The binder covers a surface of a bacterial HTH arsR-type domain-containing protein where greasy side chains lie beside charged ones, spread over several helices and the loops next to them. Domains of this family are typically found in transcriptional regulators that bind DNA.

Target sequence: MDALAIFKALSNPTRLQIMEWLKYPSRFFDENSYTQQGLGFGVGICVGDIQRRSGLAQSVISAYLQAMKEAGLLESERIGKGTYYRRNEAVIDEFRKFISDDL

The binder is a 78-residue minibinder, and its starting version is the first template.

Starting binder sequence: SRAFYAAMSAREQRRFLIALGRILLQLLDALDENRERQRRRGSTAAARREARELQEEIAALVAKIQALVEVMEERMRQ

Computed backbone of the complex, before any changes:
Amino acid sequence: MDALAIFKALSNPTRLQIMEWLKYPSRFFDENSYTQQGLGFGVGICVGDIQRRSGLAQSVISAYLQAMKEAGLLESERIGKGTYYRRNEAVIDEFRKFISDDL
Amino acid sequence: SRAFYAAMSAREQRRFLIALGRILLQLLDALDENRERQRRRGSTAAARREARELQEEIAALVAKIQALVEVMEERMRQ
């Protein structure tokens, strides 16, 4: 776990929104389209759905997701032509413990 | 600002960054709780105002964390 990299990745309003969306995907995305493809939210949310919800350019969203993955906050999986992102809960839990422990 | 952060020692910068992180997690948790209450019991004007205030606090804190991280990264290159 690289704490400075995580702080850097989280110090952007849109990237924080992405973390929220991926924490509660049923609040923000339509699961029916995923189940019709034989998937669930467990694989993650595809880049296109994240981009559409953000309202930002695809290149911006792709760069944000890659930075968050490089920091260890997200994992990705390629299924067909789509890339799906999900939270890395083990890293997030480790980071929360790191911050919350007394120094 | 950046001058304030740059004047800190490396140890002080790390301690301050962790303190800001604690506040950020507390605010994010409070916003989660506010949104869950609105989902269960409906959205009131008071609940929406609280959410907006939390979002403003989070945005201000994110800007501070970003600035501090930038200063700490510059130090690491020197």

Two binder helices met the target. On helix 2, Leu17 packed on the target's Phe7, Ile18 on its Phe98, and Leu25 on its Arg96 and Ile99. Further along that helix, charged residues paired with the target's Glu20, Lys23, Arg27, Arg96 and Asp102. On helix 3, Val62, Ile65, Val69 and Met76 covered a greasy strip around the target's Leu4, Phe7 and Ser11, while Glu73 paired with its Lys8.

Whether a candidate is said to bind better or worse comes from a computed estimate of its interface, and the structures are modelled too; nothing here was measured.

### Candidate 1: leucine 25 to phenylalanine

This mutation, in the middle of helix 2, is predicted to bind better than the template. Leu25 had packed on the target's Arg96 and Ile99. Phe25 kept both and also reached the target's Leu10 and Phe95, although the binder's Arg22 lost its packing on Ile99. The larger aromatic ring probably fills this greasy spot more fully. The template now carried Phe25.

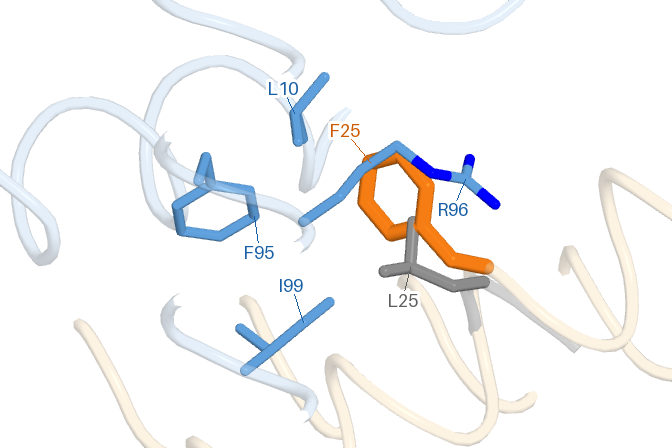
Leucine 25 to phenylalanine, with the old side chain in gray, the new one in orange and the target's Leu10, Phe95, Arg96 and Ile99 in blue. In every panel, a dashed line is a polar contact in that particular model; a bond that most other predictions lack is treated as absent in the text.

### Candidate 2: arginine 35 to lysine

Swapping one positive side chain for another on helix 2 is expected to make little difference. Arg35 had formed a salt bridge with the target's Glu20, and Lys35 formed the same one. Keeping the charge likely kept the interaction. The template stayed as it was.

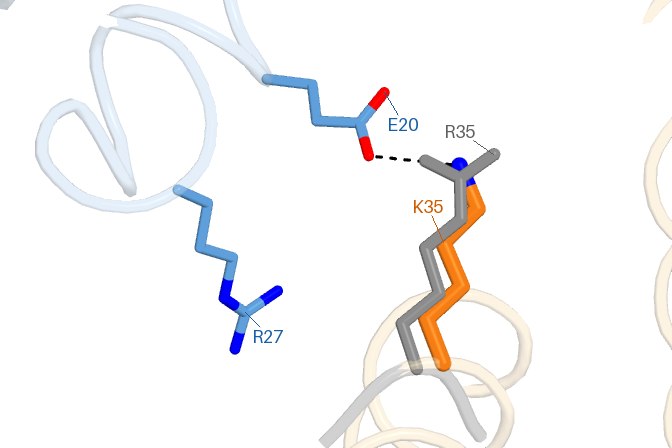
Arginine 35 to lysine, shown with the target's Glu20 and Arg27.

### Candidate 3: arginine 14 to glutamine and leucine 28 to alanine

Together these two helix 2 mutations are predicted to bind far worse. Residue 14 had no steady contact with the target before or after. Leu28 had only grazed the target's Leu16, and Ala28 lost even that. So small a change in contacts does not account for so large a drop, and the pair cannot be separated here. The template was kept.

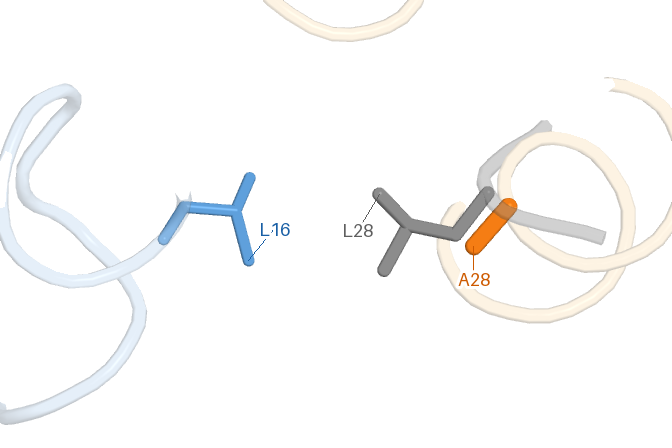
Leucine 28 to alanine, shown with the target's Leu16.

### Candidate 4: glycine 21 to leucine

On helix 2, this mutation is expected to hurt badly. Gly21 had lain close to the target's Phe7 and Ile99 with only slight contact, and the model could not place Leu21 with any confidence. A likely reason is size: there may be no room for a bulky side chain here. The template did not change.

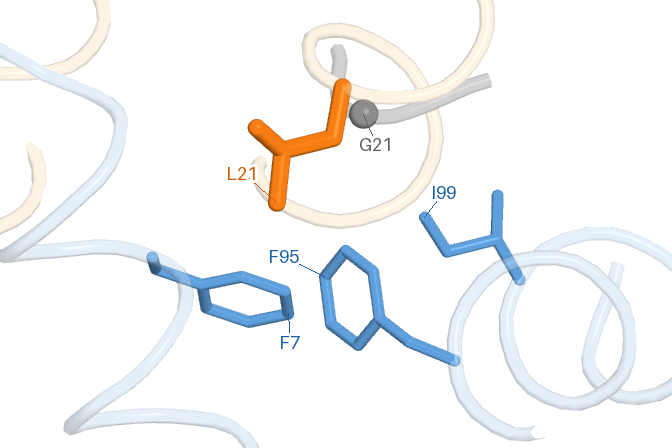
Glycine 21 to leucine, shown with the target's Phe7, Phe95 and Ile99.

### Candidate 5: isoleucine 18 to lysine and arginine 35 to aspartate

The pair, both on helix 2, is predicted to bind better. Ile18 had packed on the target's Phe98 and Ile99. Lys18 kept that packing, and its side chain added hydrogen bonds to the backbone of the target's Phe98 and Asp101. Residue 35 exchanged its salt bridge with the target's Glu20 for one with Arg27, and the binder's Arg22 now packed on Ile99 and Ser100. The added polar contacts may explain the gain, but this candidate alone cannot say which mutation mattered. Both entered the template.

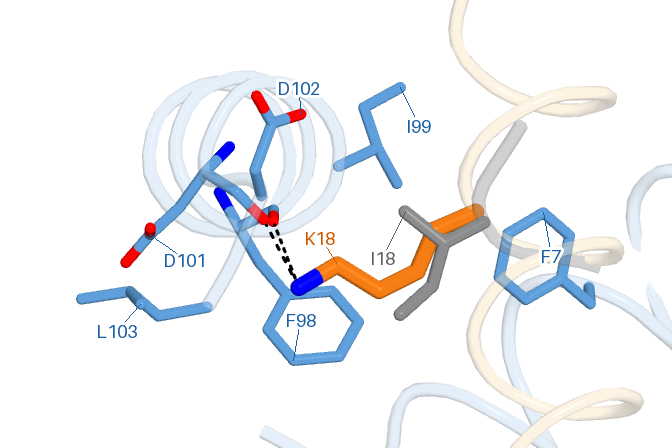
Isoleucine 18 to lysine, shown with the target's Phe7, Phe98, Ile99, Asp101, Asp102 and Leu103.

### Candidate 6: glutamate 36 to glutamine and methionine 72 to valine

With one mutation on helix 2 and one on helix 3, this candidate is predicted to bind worse. Glu36 had formed a salt bridge with the target's Arg27, whereas uncharged Gln36 only packed against it. Met72 had brushed the target's Leu4, and Val72 had no steady contact. Salt bridges from the binder's Asp29 and Asp32 also disappeared, while Leu24 and Phe25 gained some packing. Lost charge pairing is a plausible cause, though the two mutations were not tested apart. The template remained the same.

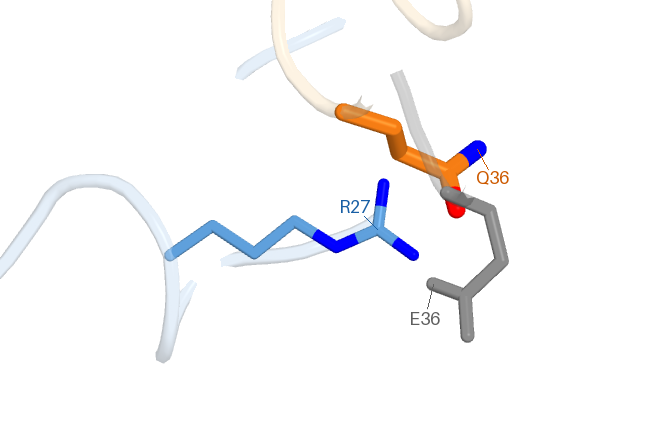
Glutamate 36 to glutamine, shown with the target's Arg27.

### Candidate 7: aspartate 32 to glutamate and methionine 72 to arginine

These mutations are together expected to hurt a great deal. Asp32, on helix 2, had formed a salt bridge with the target's Lys23 and a hydrogen bond to its Tyr24, despite the like charge of Glu20 nearby. Met72, on helix 3, had made only slight contact with Leu4. Neither new side chain could be placed reliably, so the contacts give no clear reason and no way to divide the blame. The template was left alone.

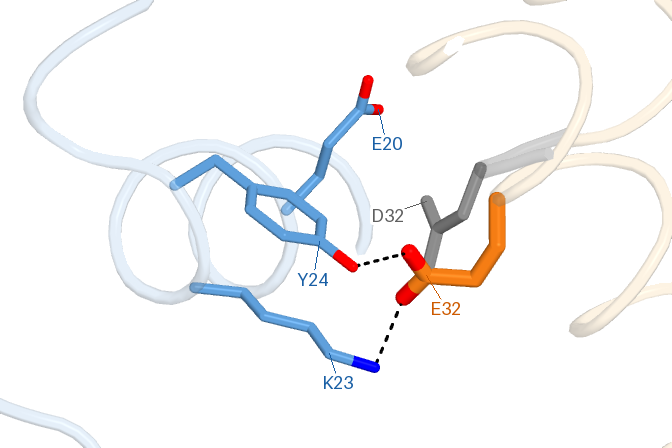
Aspartate 32 to glutamate, shown with the target's Glu20, Lys23 and Tyr24.

### Candidate 8: phenylalanine 25 to leucine

Returning this helix 2 position to its starting residue is predicted to weaken binding greatly. Leu25 still packed on the target's Arg96 and Ile99 but lost Leu10 and Phe95; a new contact from the binder's Gln66 to Ser11 did not make up for it. The aromatic ring's extra reach is the likely difference. The template kept Phe25.

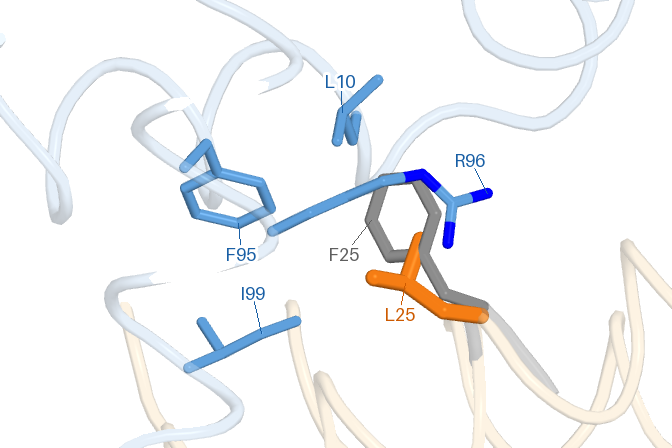
Phenylalanine 25 to leucine, shown with the target's Leu10, Phe95, Arg96 and Ile99.

### Candidate 9: leucine 17 to tyrosine and lysine 18 to histidine

Changing these neighbors on helix 2 is predicted to make binding far worse. Leu17 had packed on the target's Phe7, while Lys18 had packed on Phe98 and Ile99 and bonded to the backbone of Phe98 and Asp101. Neither replacement had a trustworthy position in the model, so which one did the harm is unknown. The template held.

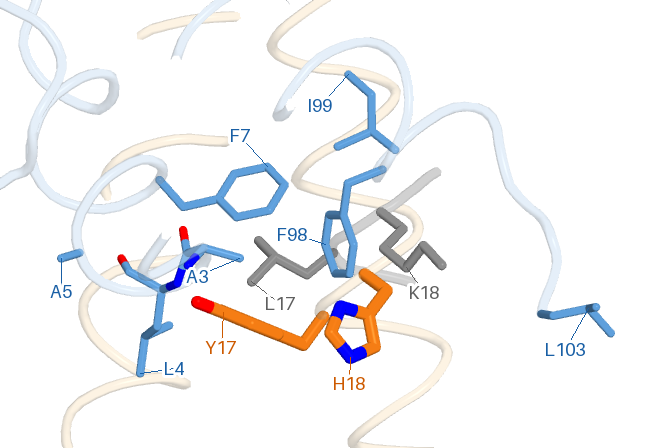
Leucine 17 to tyrosine and lysine 18 to histidine, laid onto the earlier design's pose, with the target's Ala3, Leu4, Ala5, Phe7, Phe98, Ile99 and Leu103.

### Candidate 10: leucine 28 to lysine

Made alone on helix 2, this mutation is expected to hurt severely. Leu28 had touched the target's Leu16 only lightly, and no reliable pose was found for Lys28. A charged side chain probably suits the greasy surroundings of Leu16 poorly, although so slight a contact leaves the size of the loss partly unexplained. The template stood.

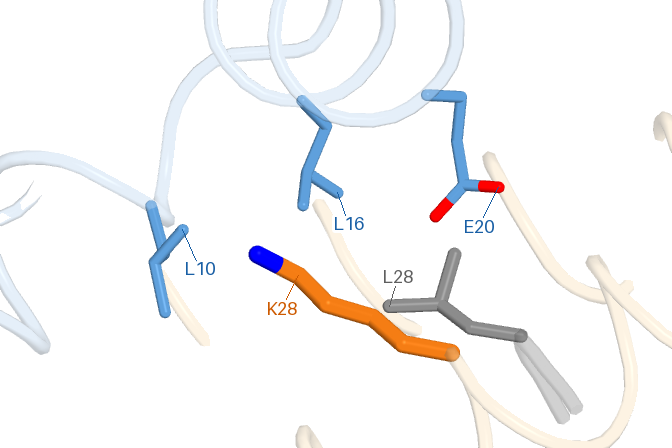
Leucine 28 to lysine, laid onto the earlier design's pose, with the target's Leu10, Leu16 and Glu20.

### Candidate 11: valine 62 to glutamine

At this helix 3 position, the mutation is predicted to leave binding about the same. Val62 had packed on the target's Ser11 and Asn12. Gln62 packed on Ser11 and Leu16, and its side chain hydrogen-bonded to the backbone of Leu10 and Asn12. The new polar contacts may simply have offset the lost greasy ones. The template was not replaced.

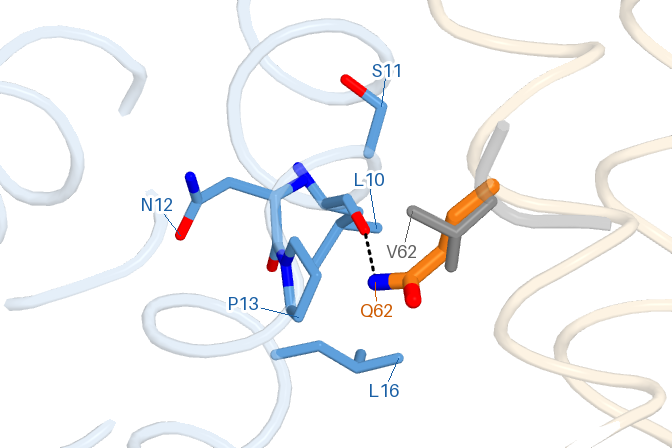
Valine 62 to glutamine, shown with the target's Leu10, Ser11, Asn12, Pro13 and Leu16.

### Candidate 12: leucine 28 to arginine and valine 62 to glutamate

This pair, one mutation on each binding helix, is predicted to bind far worse. Leu28 had lightly touched the target's Leu16, and Val62 had packed on Ser11 and Asn12. Neither charged replacement could be positioned with confidence. The result resembles that of Lys28, but the share owed to Glu62 is unknown. The template carried on unchanged.

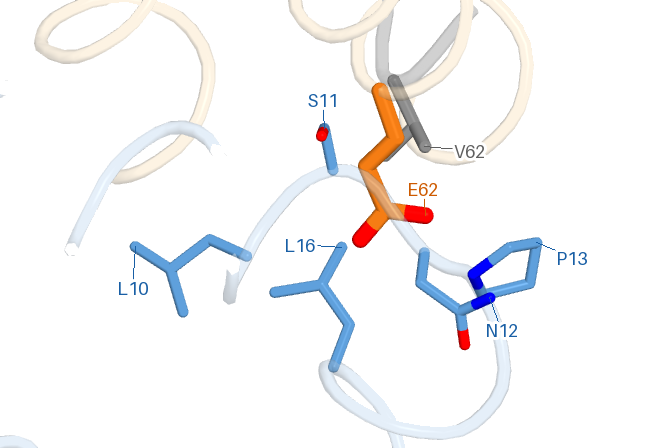
Valine 62 to glutamate, laid onto the earlier design's pose, with the target's Leu10, Ser11, Asn12, Pro13 and Leu16.

### Candidate 13: valine 69 to aspartate

A single mutation on helix 3, this one is expected to hurt badly. Val69 had packed on the target's Leu4, Phe7 and Lys8, and Asp69 had no dependable pose. A negative charge probably sits poorly against Leu4 and Phe7, even with Lys8 close by. The template kept its valine.

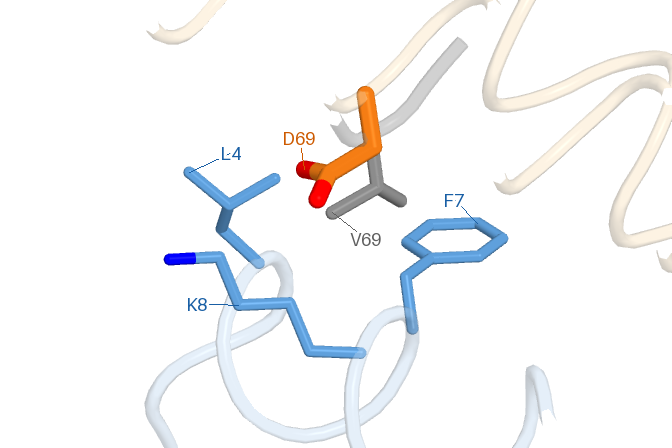
Valine 69 to aspartate, shown with the target's Leu4, Phe7 and Lys8.

### Candidate 14: leucine 17 to tyrosine and aspartate 35 to tyrosine

Two tyrosines on helix 2 are together predicted to make binding far worse. Tyr17 packed on the target's Ala3, Leu4, Phe7, Phe98 and Leu103, where Leu17 had met only Phe7. Tyr35 packed on Arg27 and Phe28 in place of a salt bridge with Arg27. The binder shifted, however, and Lys18 lost its contacts with Phe98 and Ile99. That shift may have cost more than the new packing gave. The template stayed put.

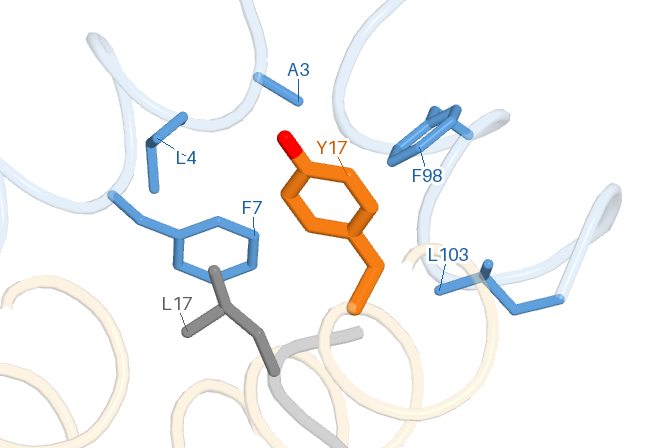
Leucine 17 to tyrosine, shown with the target's Ala3, Leu4, Phe7, Phe98 and Leu103.

### Candidate 15: glutamate 73 to threonine

This helix 3 mutation is predicted to bind worse. Glu73 had packed on the target's Lys8 and formed a salt bridge with it; Thr73 made only slight contact with Lys8 and Leu4. The loss of a charge opposite Lys8 is the likely reason. Glu73 remained in the template.

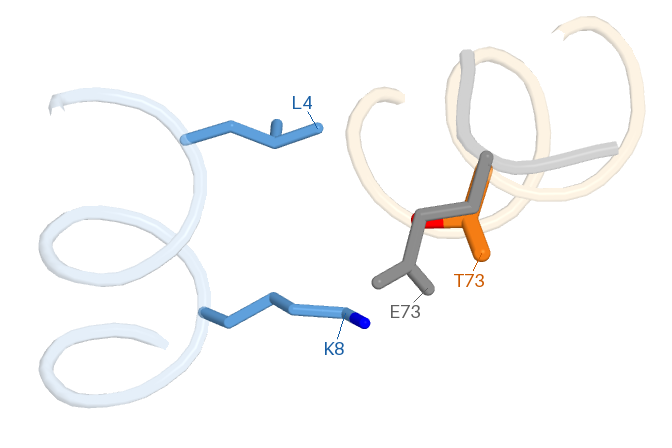
Glutamate 73 to threonine, shown with the target's Leu4 and Lys8.

### Candidate 16: leucine 17 to lysine and arginine 39 to leucine

For this helix 2 pair, binding is predicted to be far worse. Leu17 had packed on the target's Phe7, and Arg39 on Arg27 despite their like charges. The model settled on no clear position for either new residue, so the cause cannot be assigned. The template was retained.

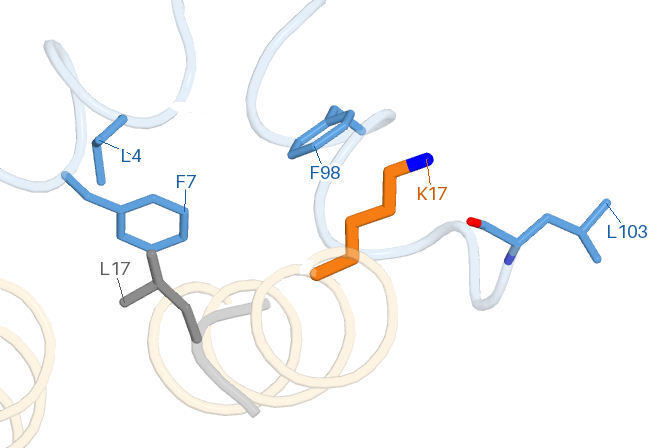
Leucine 17 to lysine, laid onto the earlier design's pose, with the target's Leu4, Phe7, Phe98 and Leu103.

### Candidate 17: lysine 18 to isoleucine

Undoing this one helix 2 mutation, with Asp35 left in place, is expected to hurt. Ile18 still packed on the target's Phe98 and Ile99 but lost the hydrogen bonds to the backbone of Phe98 and Asp101, and the binder's Arg22 lost its packing on Ile99 and Ser100. Lysine's polar end is the likely advantage. The template kept Lys18.

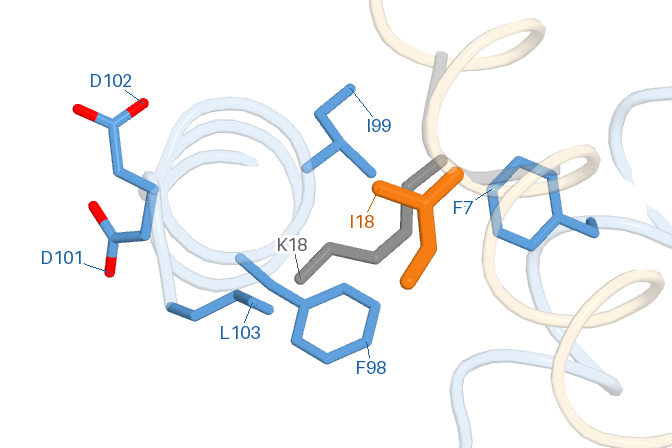
Lysine 18 to isoleucine, shown with the target's Phe7, Phe98, Ile99, Asp101, Asp102 and Leu103.

### The final template

The best design was the template formed at candidate 5, carrying Lys18, Phe25 and Asp35. It is predicted to bind far better than the starting binder.

Final binder sequence: SRAFYAAMSAREQRRFLKALGRILFQLLDALDENDERQRRRGSTAAARREARELQEEIAALVAKIQALVEVMEERMRQ

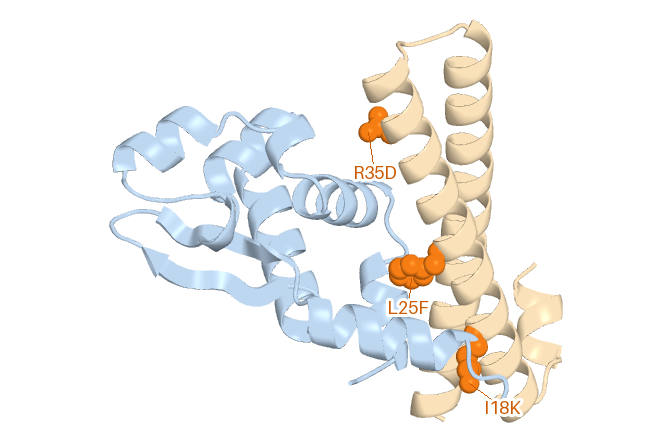
The whole final complex, with the target in pale blue, the binder in pale orange and the side chains that differ from the start (Lys18, Phe25 and Asp35) as orange spheres.

### What this target wants from a binder

The predictions favor a greasy core edged with well-placed charge. Position 25 wants a large aromatic side chain against the target's Leu10, Phe95, Arg96 and Ile99; phenylalanine beat leucine in both directions. Position 18 favors lysine, which can pack on Phe98 and Ile99 while bonding to nearby backbone. Position 69 wants a greasy residue such as valine over Leu4 and Phe7, not an acid.

Position 73 favors glutamate opposite the target's Lys8. Glutamate 36 and aspartate 32 also appear worth keeping near Arg27, Lys23 and Tyr24, though each was changed only alongside residue 72. Position 35 is less settled: arginine and lysine were predicted to be equivalent before Lys18 arrived, and aspartate's own contribution was never isolated.

Position 21 favors glycine over leucine. Position 28 favors leucine: lysine alone was predicted to be very harmful, and alanine and arginine did badly in company. Leucine is also the safer choice at 17, where every replacement came with a second mutation. Position 62 tolerates valine or glutamine, while glutamate there remains in doubt. Above all, the predictions advise against putting charge into the greasy contacts, or bulk where the helices run close, and against trading a settled pose for extra packing.